# Reading a nanobody interface one change at a time

The target is an actinomycete protein annotated as containing a microcin J25-processing protein McjB C-terminal domain, and the sequence used here may cover only one domain. The binding site spans a helical surface and nearby loops. The binder is a 125-residue nanobody.

Target sequence: MTVPAEVPVRGRELPRAVADYLRIGRAFRAGGLAAALPLLPPVDPRRPRRALRDEATAFCARAAAWQIQGLARTVAGAHLCLHESLGVCAALRGLGFDAEVVIGYPVIEHSDGSEELHAWPALGDLPLVGRGGERPLGYVELLRYPQEG

Starting nanobody: QVQLQESGGGLVQAGGSLRLSCAASGRTSSIYEIGWFRKAPGKEREFVAAIFLPSGPTYYADSVKGRFAFSRDNAKNTVYLQMNSLKPEDTAVYYCVADGRFYDSGGVPIAIFYWGQGTQVTVSS

Backbone model:
């Protein structure tokens, strides 16, 4: 397994990444998931070593995800998990990472009918946000986006 | 802001063992993940192992699974890489790398990889 120099994200790449985040976020605010999903970019093919779904790539992608999310929050404020997961996923795909948005359903339903899906960006089975790199507890995966690969 | 001090490299015969240490100082609460990478002559830098802090899973490259083991001493802010059953192809300079996450004085989020200076591991046949 190899991690060449182009796998870590460089600071000069961050403005484009944040722009991708904000673009899909605007679509999500305007038209929800249906408007946002067509805007998930294809994985940028110019960095093919970033497209691996292994632990070395996830190591680099997690640092980038945190920084992209933090910069986007500075510019546009914090948003709910689905909005921000779409943003991170779009940004990382534009940087060449094979990231997906995972949507999970809570295993415990509330009697008042309130249930909230949780979303997180992932590289295969490796979550890209959160401190332990672990899948969020209390959720089962329902689906992933995008479906092409 | 974060400084890494590596130690424990050296010369060992094939089949032998070494334990690498990486002591972190400075803003260590900002470190999310520590990894080991290695660079052999004529090869690109290669991922070896990583651990999430303060408690979390460890990950290994396939080439070292079952032979290398990560551990940590949180009181000393130190992580260790126990390398067993060493092979000549493990010969490399080993670098400790920390994923540091900070906010600067203007509140801007910064993610930085901090690299140690490297420690030579040489495995003779």
């Amino acid at each position: 397994m190899t991690v060449p120099a182009e796998v870590p994200v460089r600071g000069r790449e961050l403005p484009r990444a944040v722009a991708d985040y904000l673009r899909i976020g605007r679509a999500f605010r305007a038209g929800g998931l249906a408007a946002a999903l067509p805007l998930l970019p294809p994985v940028d093919p110019r960095r093919p070593r970033r497209a691996l779904r292994d632990e070395a790539t996830a190591f680099c992608a997690r640092a980038a995800a945190w920084q992209i999310q933090g910069l986007a929050r500075t510019v546009a404020g914090a948003h709910l998990c689905l909005h921000e997961s779409l943003g991170v996923c779009a940004a990382l795909r534009g940087l060449g990472f094979d990231a997906e948005v995972v949507i999970g359903y809570p295993v415990i339903e509330h009697s008042d009918g309130s249930e909230e899906l949780h979303a997180w960006p992932a590289l295969g089975d490796l979550p890209l946000v959160g401190r332990g790199g672990e899948r969020p507890l209390g959720y089962v995966e329902l689906l992933r986006y995008p479906q092409e690969g | 802001q974060v400084q890494l001090q590596e130690s424990g490299g050296g010369l060992v015969q094939a089949g032998g063992s070494l334990r690498l240490s990486c002591a972190a100082s400075g803003r260590t609460s900002s470190i999310y993940e520590i990894g080991w990478f290695r660079k052999a002559p004529g090869k690109e830098r290669e991922f070896v192992a990583a651990i999430f802090l303060p408690s979390g899973p460890t990950y290994y490259a396939d080439s070292v699974k079952g032979r290398f083991a990560f551990s940590r001493d949180n009181a000393k802010n130190t992580v260790y890489l126990q390398m067993n059953s060493l092979k000549p192809e493990d010969t490399a300079v080993y670098y400790c790398v920390a994923d540091g996450r900070f906010y600067d004085s203007g509140g801007v989020p910064i993610a930085i990889f901090y690299w140690g200076q490297g420690t030579q591991v040489t495995v003779s046949s």

Residues are numbered sequentially along each chain, not by an antibody scheme. All structures and binding effects described here are computed, and none is measured in a laboratory.

At the start, nanobody E33 in CDR1 forms a salt bridge with target R62, CDR2 reaches the target loop around R131, and CDR3 lies across target F59, A63 and W66. Each step changes the current lead, meaning the best design so far, and is compared with it.

## Step 1: I110V and A111D

In CDR3, I110 grazes target W66 and Q67, while A111 rests against target A63 and Q67. Changing both is expected to reduce affinity sharply, and the starting design remains the lead.

The variant has no reliable modelled pose. Aspartate may put a charge where only a methyl group fits, but the shortening of I110 could also contribute.

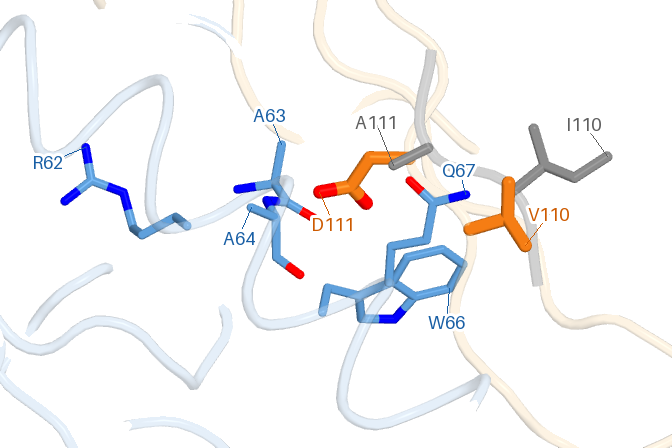
A111D and I110V overlaid on the earlier pose near target A63, W66 and Q67, with old side chains gray, new ones orange and target residues blue. Each close-up shows one of several predicted models, with close polar atoms joined by dashes; the discussion ignores those that don't recur across predictions.

## Step 2: S29Y

S29, in CDR1, makes only marginal contact with target R131. With tyrosine here, predicted binding is greatly reduced, so serine stays.

No convincing complex emerges. The large ring might disturb CDR1, though so faint a contact does not explain the loss.

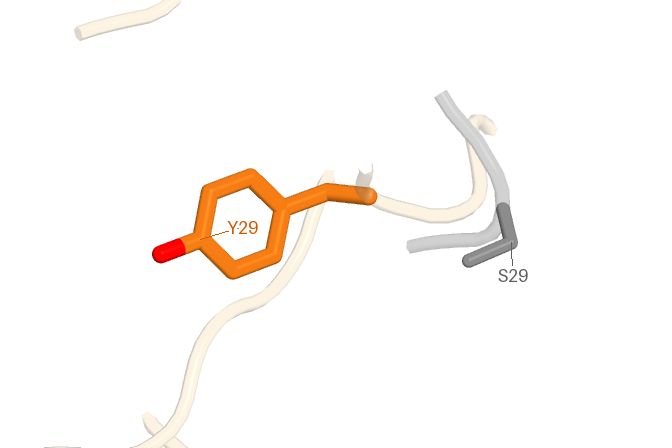
S29Y overlaid on the earlier pose, with no target residue close enough to draw.

## Step 3: I34V and D99A

I34 in CDR1 brushes target F59, and D99 in CDR3 brushes target A63. The pair is expected to enhance affinity, and the variant becomes the current lead.

The pose shifts. V34 still only skims F59, but A99 now sits against it, and framework W115 gains contact with target V3. Nanobody Y32 and L53 lose their contact and backbone hydrogen bond, respectively, with target R131. Removing a charge beside a hydrophobic ring plausibly helps, although neither change is tested alone.

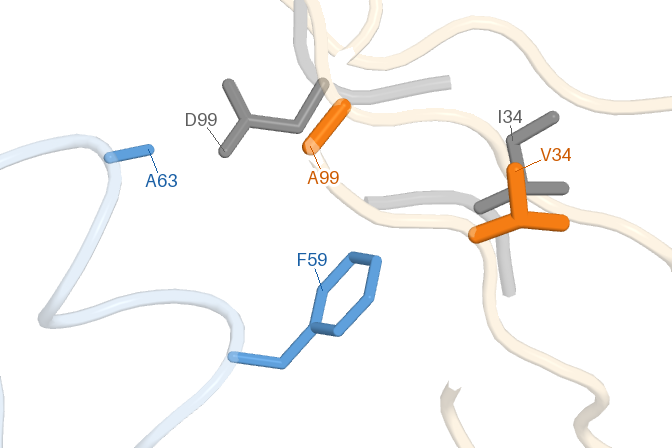
D99A and I34V beside target F59 and A63.

## Step 4: Y32K

In the current lead, Y32 of CDR1 hydrogen-bonds to the backbone of target A63. Lysine brings a large drop in predicted binding and is discarded.

Its pose is too uncertain to interpret. A flexible lysine may fail to hold the bond that the rigid tyrosine makes, and it brings positive charge near target R62.

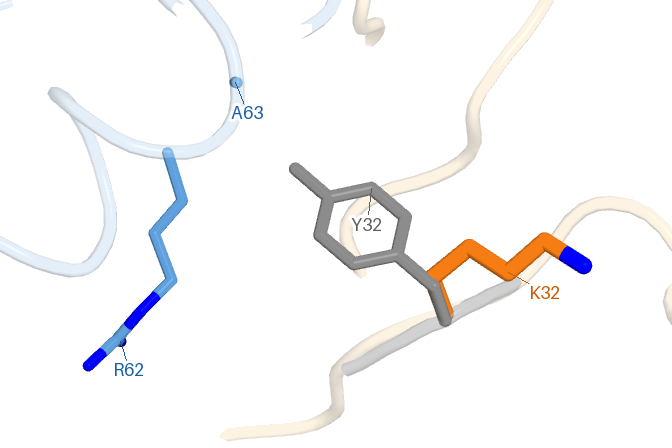
Y32K overlaid on the earlier pose near target R62 and A63.

## Step 5: P109L

P109 in CDR3 nestles against target W66, G70 and L71, and its backbone hydrogen-bonds to target Q67. Leucine is expected to reduce affinity substantially, so proline is kept.

No dependable pose is found. Both residues are nonpolar, which suggests that shape matters: proline's compact ring restrains the backbone and may hold the loop against the helix.

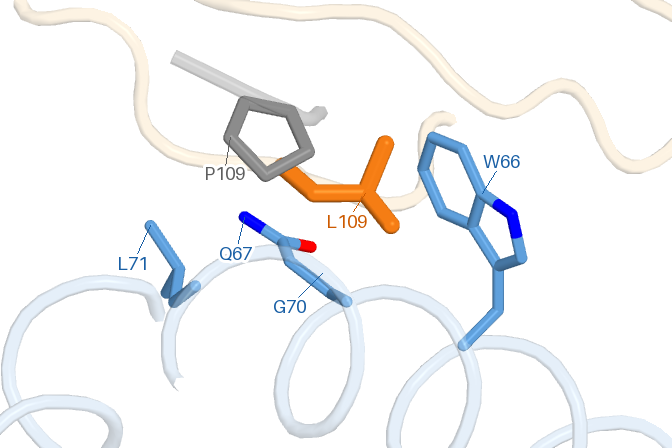
P109L overlaid on the earlier pose near target W66, Q67, G70 and L71.

## Step 6: I110S and F113L

I110 lightly touches target W66 and Q67, while F113, also in CDR3, covers target F59, C60 and A63. Predicted binding is much reduced, and the lead stands.

The variant cannot be placed with confidence. Both changes remove nonpolar surface, but their effects cannot be separated. As in step 1, position 110 is involved, so it may matter more than its light contacts suggest.

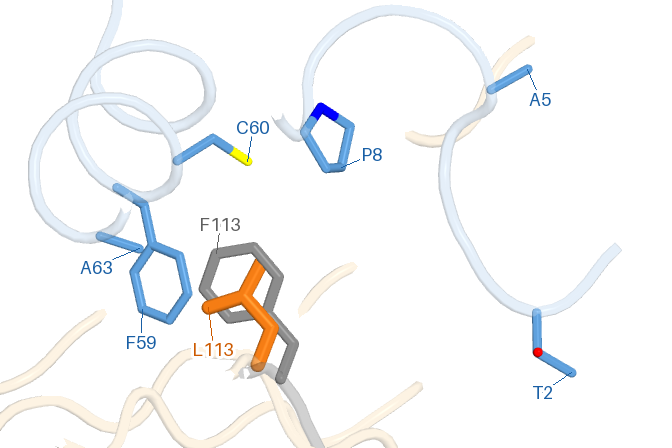
F113L near target P8, F59, C60 and A63.

## Step 7: P57Y

P57, in CDR2, leans on target E134. Predicted binding is improved by tyrosine, which is carried forward.

Y57 reaches target P136. Elsewhere, nanobody Y32 settles against target A63, A50 meets target F59, and Y59 hydrogen-bonds to target R62, while W115 loses target V3. Aromatic rings pair well with proline, and the broader side chain probably suits this loop.

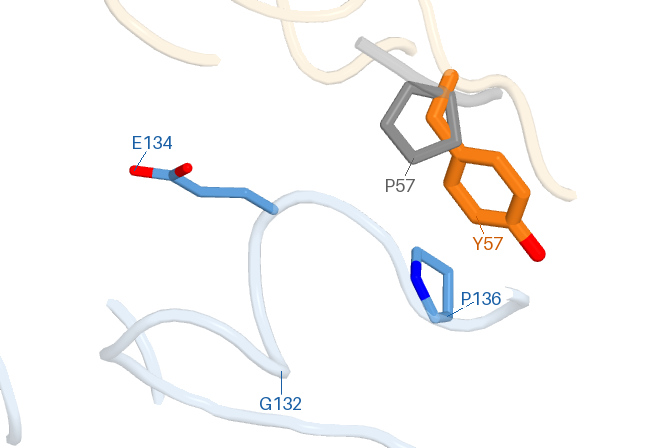
P57Y beside target G132, E134 and P136.

## Step 8: F102V

F102 in CDR3 has only glancing contact with target W66. Valine leaves predicted binding essentially unchanged, and the lead keeps phenylalanine.

V102 makes no lasting target contact, and the pose shifts. Nanobody Y32 and F52 pick up target W66 as Y103 loses it, and Y59 gains target L126. Nanobody Y32 and F37 also leave target A63 and A56, respectively. These exchanges may roughly cancel.

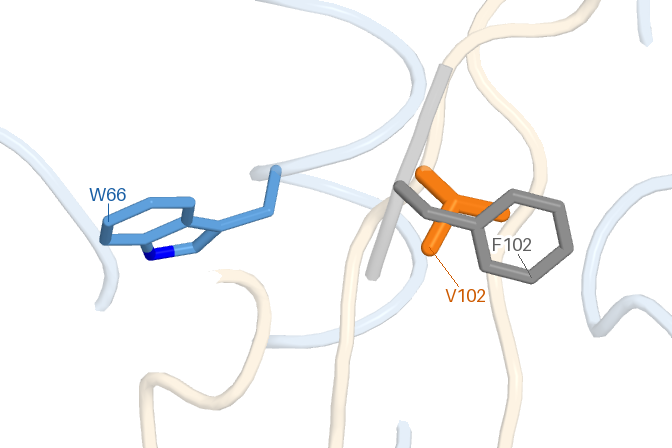
F102V near target W66.

## Step 9: G35L and F113Y

G35, at the end of CDR1, lies just within reach of target F59. F113 contacts target E6, P8, F59, C60 and A63, and shares a backbone hydrogen bond with E6. Together the changes are expected to reduce affinity severely, and neither is kept.

There is no trustworthy pose to inspect. Both add bulk near F59, so crowding from either is plausible.

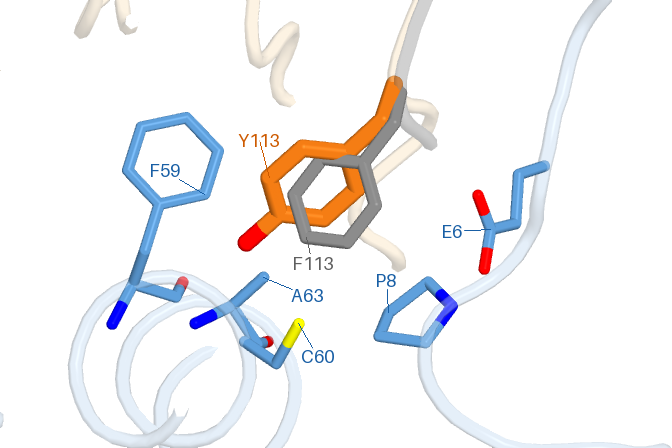
F113Y overlaid on the earlier pose near target P8, F59, C60 and A63.

## Step 10: A50N and A111G

A50 in CDR2 sits against target F59, and A111 fits among target P8, A63 and Q67. Predicted binding falls steeply, so both alanines stay.

The modelled complex is unreliable. Asparagine puts a polar group by a hydrophobic ring, while glycine removes a methyl group and loosens the backbone. Either could be responsible.

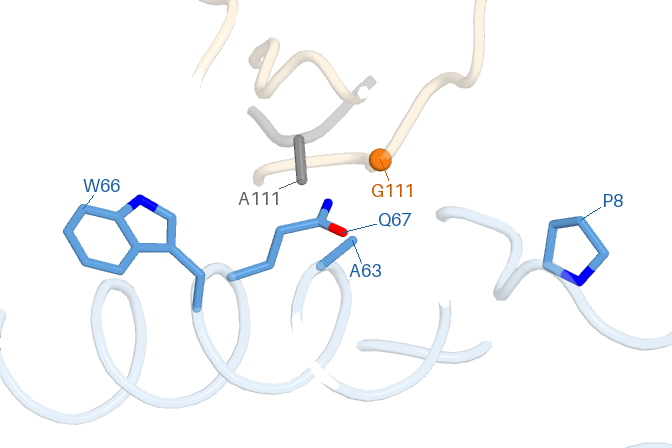
A111G near target P8, A63, W66 and Q67.

## Step 11: G100V and I112G

Within CDR3, G100 has no persistent target contact, and I112 rests on target A5. This combination is expected to enhance affinity and becomes the current lead.

V100 still makes no lasting contact, G112 only skims target E6, V7 and P8, and nanobody Y32 no longer lies against target A63. The contacts do not explain the gain. A change in loop shape is possible, but neither change can be credited alone.

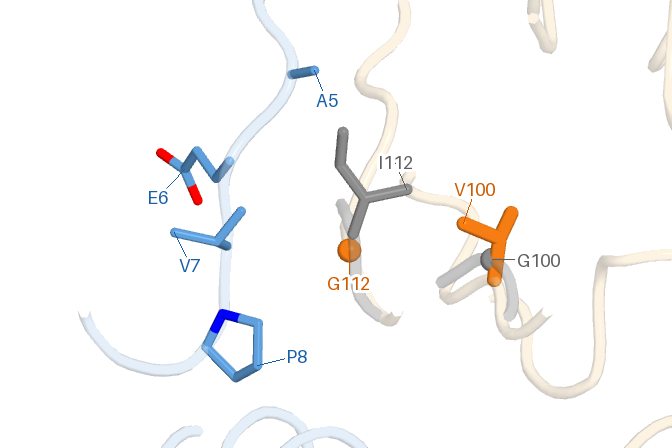
I112G and G100V with target A5, E6, V7 and P8.

## Step 12: G35D and F113Y

G35 remains at the edge of target F59. F113 lies against target V7, P8, F59, C60 and A63, with a backbone hydrogen bond to target E6. A large reduction in affinity is expected, and the lead is retained.

No credible pose results. Aspartate would add both volume and charge beside F59, but tyrosine's extra hydroxyl might also be unwelcome.

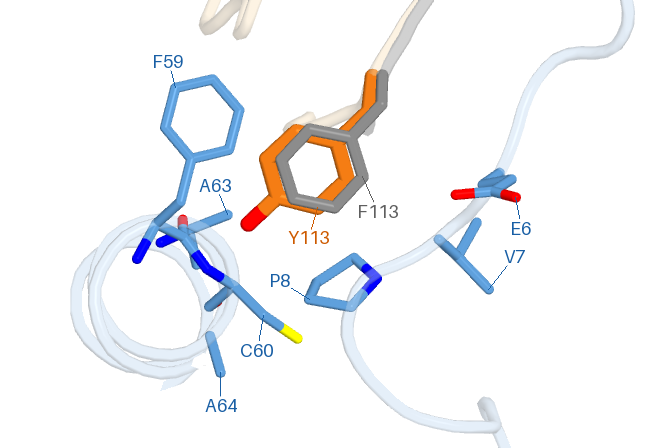
F113Y overlaid on the earlier pose near target P8, F59, C60 and A63.

## Step 13: G35L

Here G35, with its faint contact to target F59, is changed alone. Predicted binding is greatly reduced, and glycine stays.

Again the pose is uncertain. G35L is enough to cause the predicted loss, so step 9 need not implicate F113Y. Since variants with nonpolar leucine and charged aspartate both fare badly, lack of room is the simplest inference.

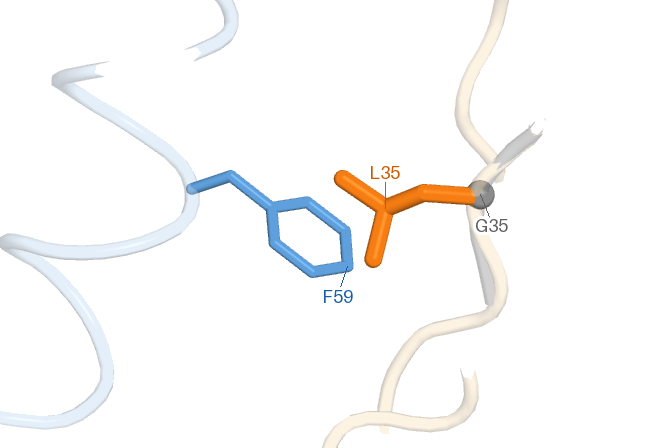
G35L overlaid on the earlier pose near target F59.

## Step 14: P54E

P54, in CDR2, has no consistent target contact in the current lead. Glutamate is expected to enhance affinity and is carried forward.

E54 lies along target R131 and forms a salt bridge with it. The gain probably comes from giving this positive loop residue a negative partner long enough to reach it.

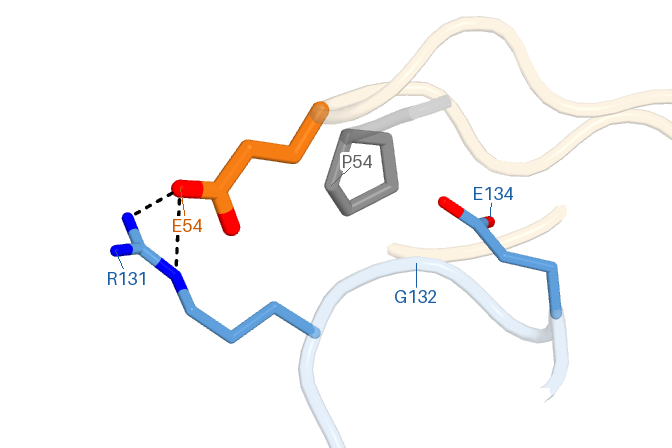
P54E beside target R131, G132 and E134.

## Step 15: F113N

F113 lies over target F59, C60 and A63. With asparagine, predicted binding is about the same, and the lead is not replaced.

N113 keeps only F59, while nanobody Y32 gains target R62 and A111 gains target W66, perhaps compensating. An aromatic ring therefore seems dispensable here, which cautions against blaming position 113 for the earlier paired losses.

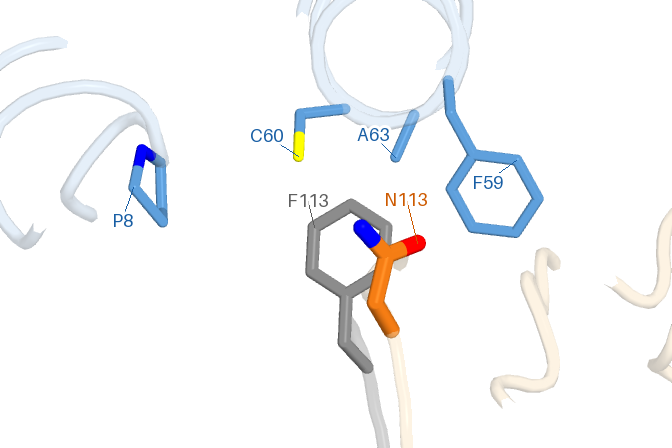
F113N near target P8, F59, C60 and A63.

## The resulting design

The best design comes from step 14 and carries I34V, P54E, P57Y, D99A, G100V and I112G. Its predicted binding is greatly improved over the start, and its interface is modelled with confidence.

Final nanobody: QVQLQESGGGLVQAGGSLRLSCAASGRTSSIYEVGWFRKAPGKEREFVAAIFLESGYTYYADSVKGRFAFSRDNAKNTVYLQMNSLKPEDTAVYYCVAAVRFYDSGGVPIAGFYWGQGTQVTVSS

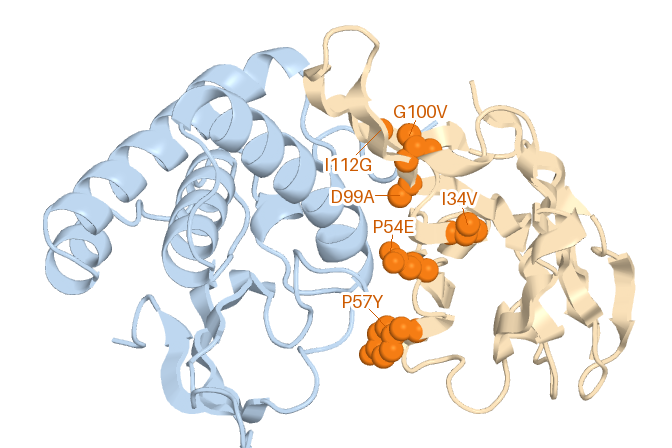
The final complex, with the target pale blue, the nanobody pale orange and side chains that differ from the start as orange spheres.

## What this target wants

The predictions favor a close, largely nonpolar fit around target F59, supplied by nanobody F37, A50, V97, A99 and F113, with glycine at 35. Position 113 also tolerates asparagine. Along the helix, they favor Y32 bonding to the backbone of target A63 and P109 against target W66, G70 and L71. I110 and A111 are best retained, though that evidence comes only from paired changes.

Around this core, the modelled interface pairs nanobody glutamates with target arginines: E33 with R62, E44 with R49 and E54 with R131. Only the last is tested directly. Aromatic F52 and Y57 cover the target loop from G132 to E134.

The predictions argue against tyrosine at 29, lysine at 32, bulk at 35 and leucine at 109, and more tentatively against polar groups at 50 and 111. A faint contact does not by itself mean there is room for a larger side chain.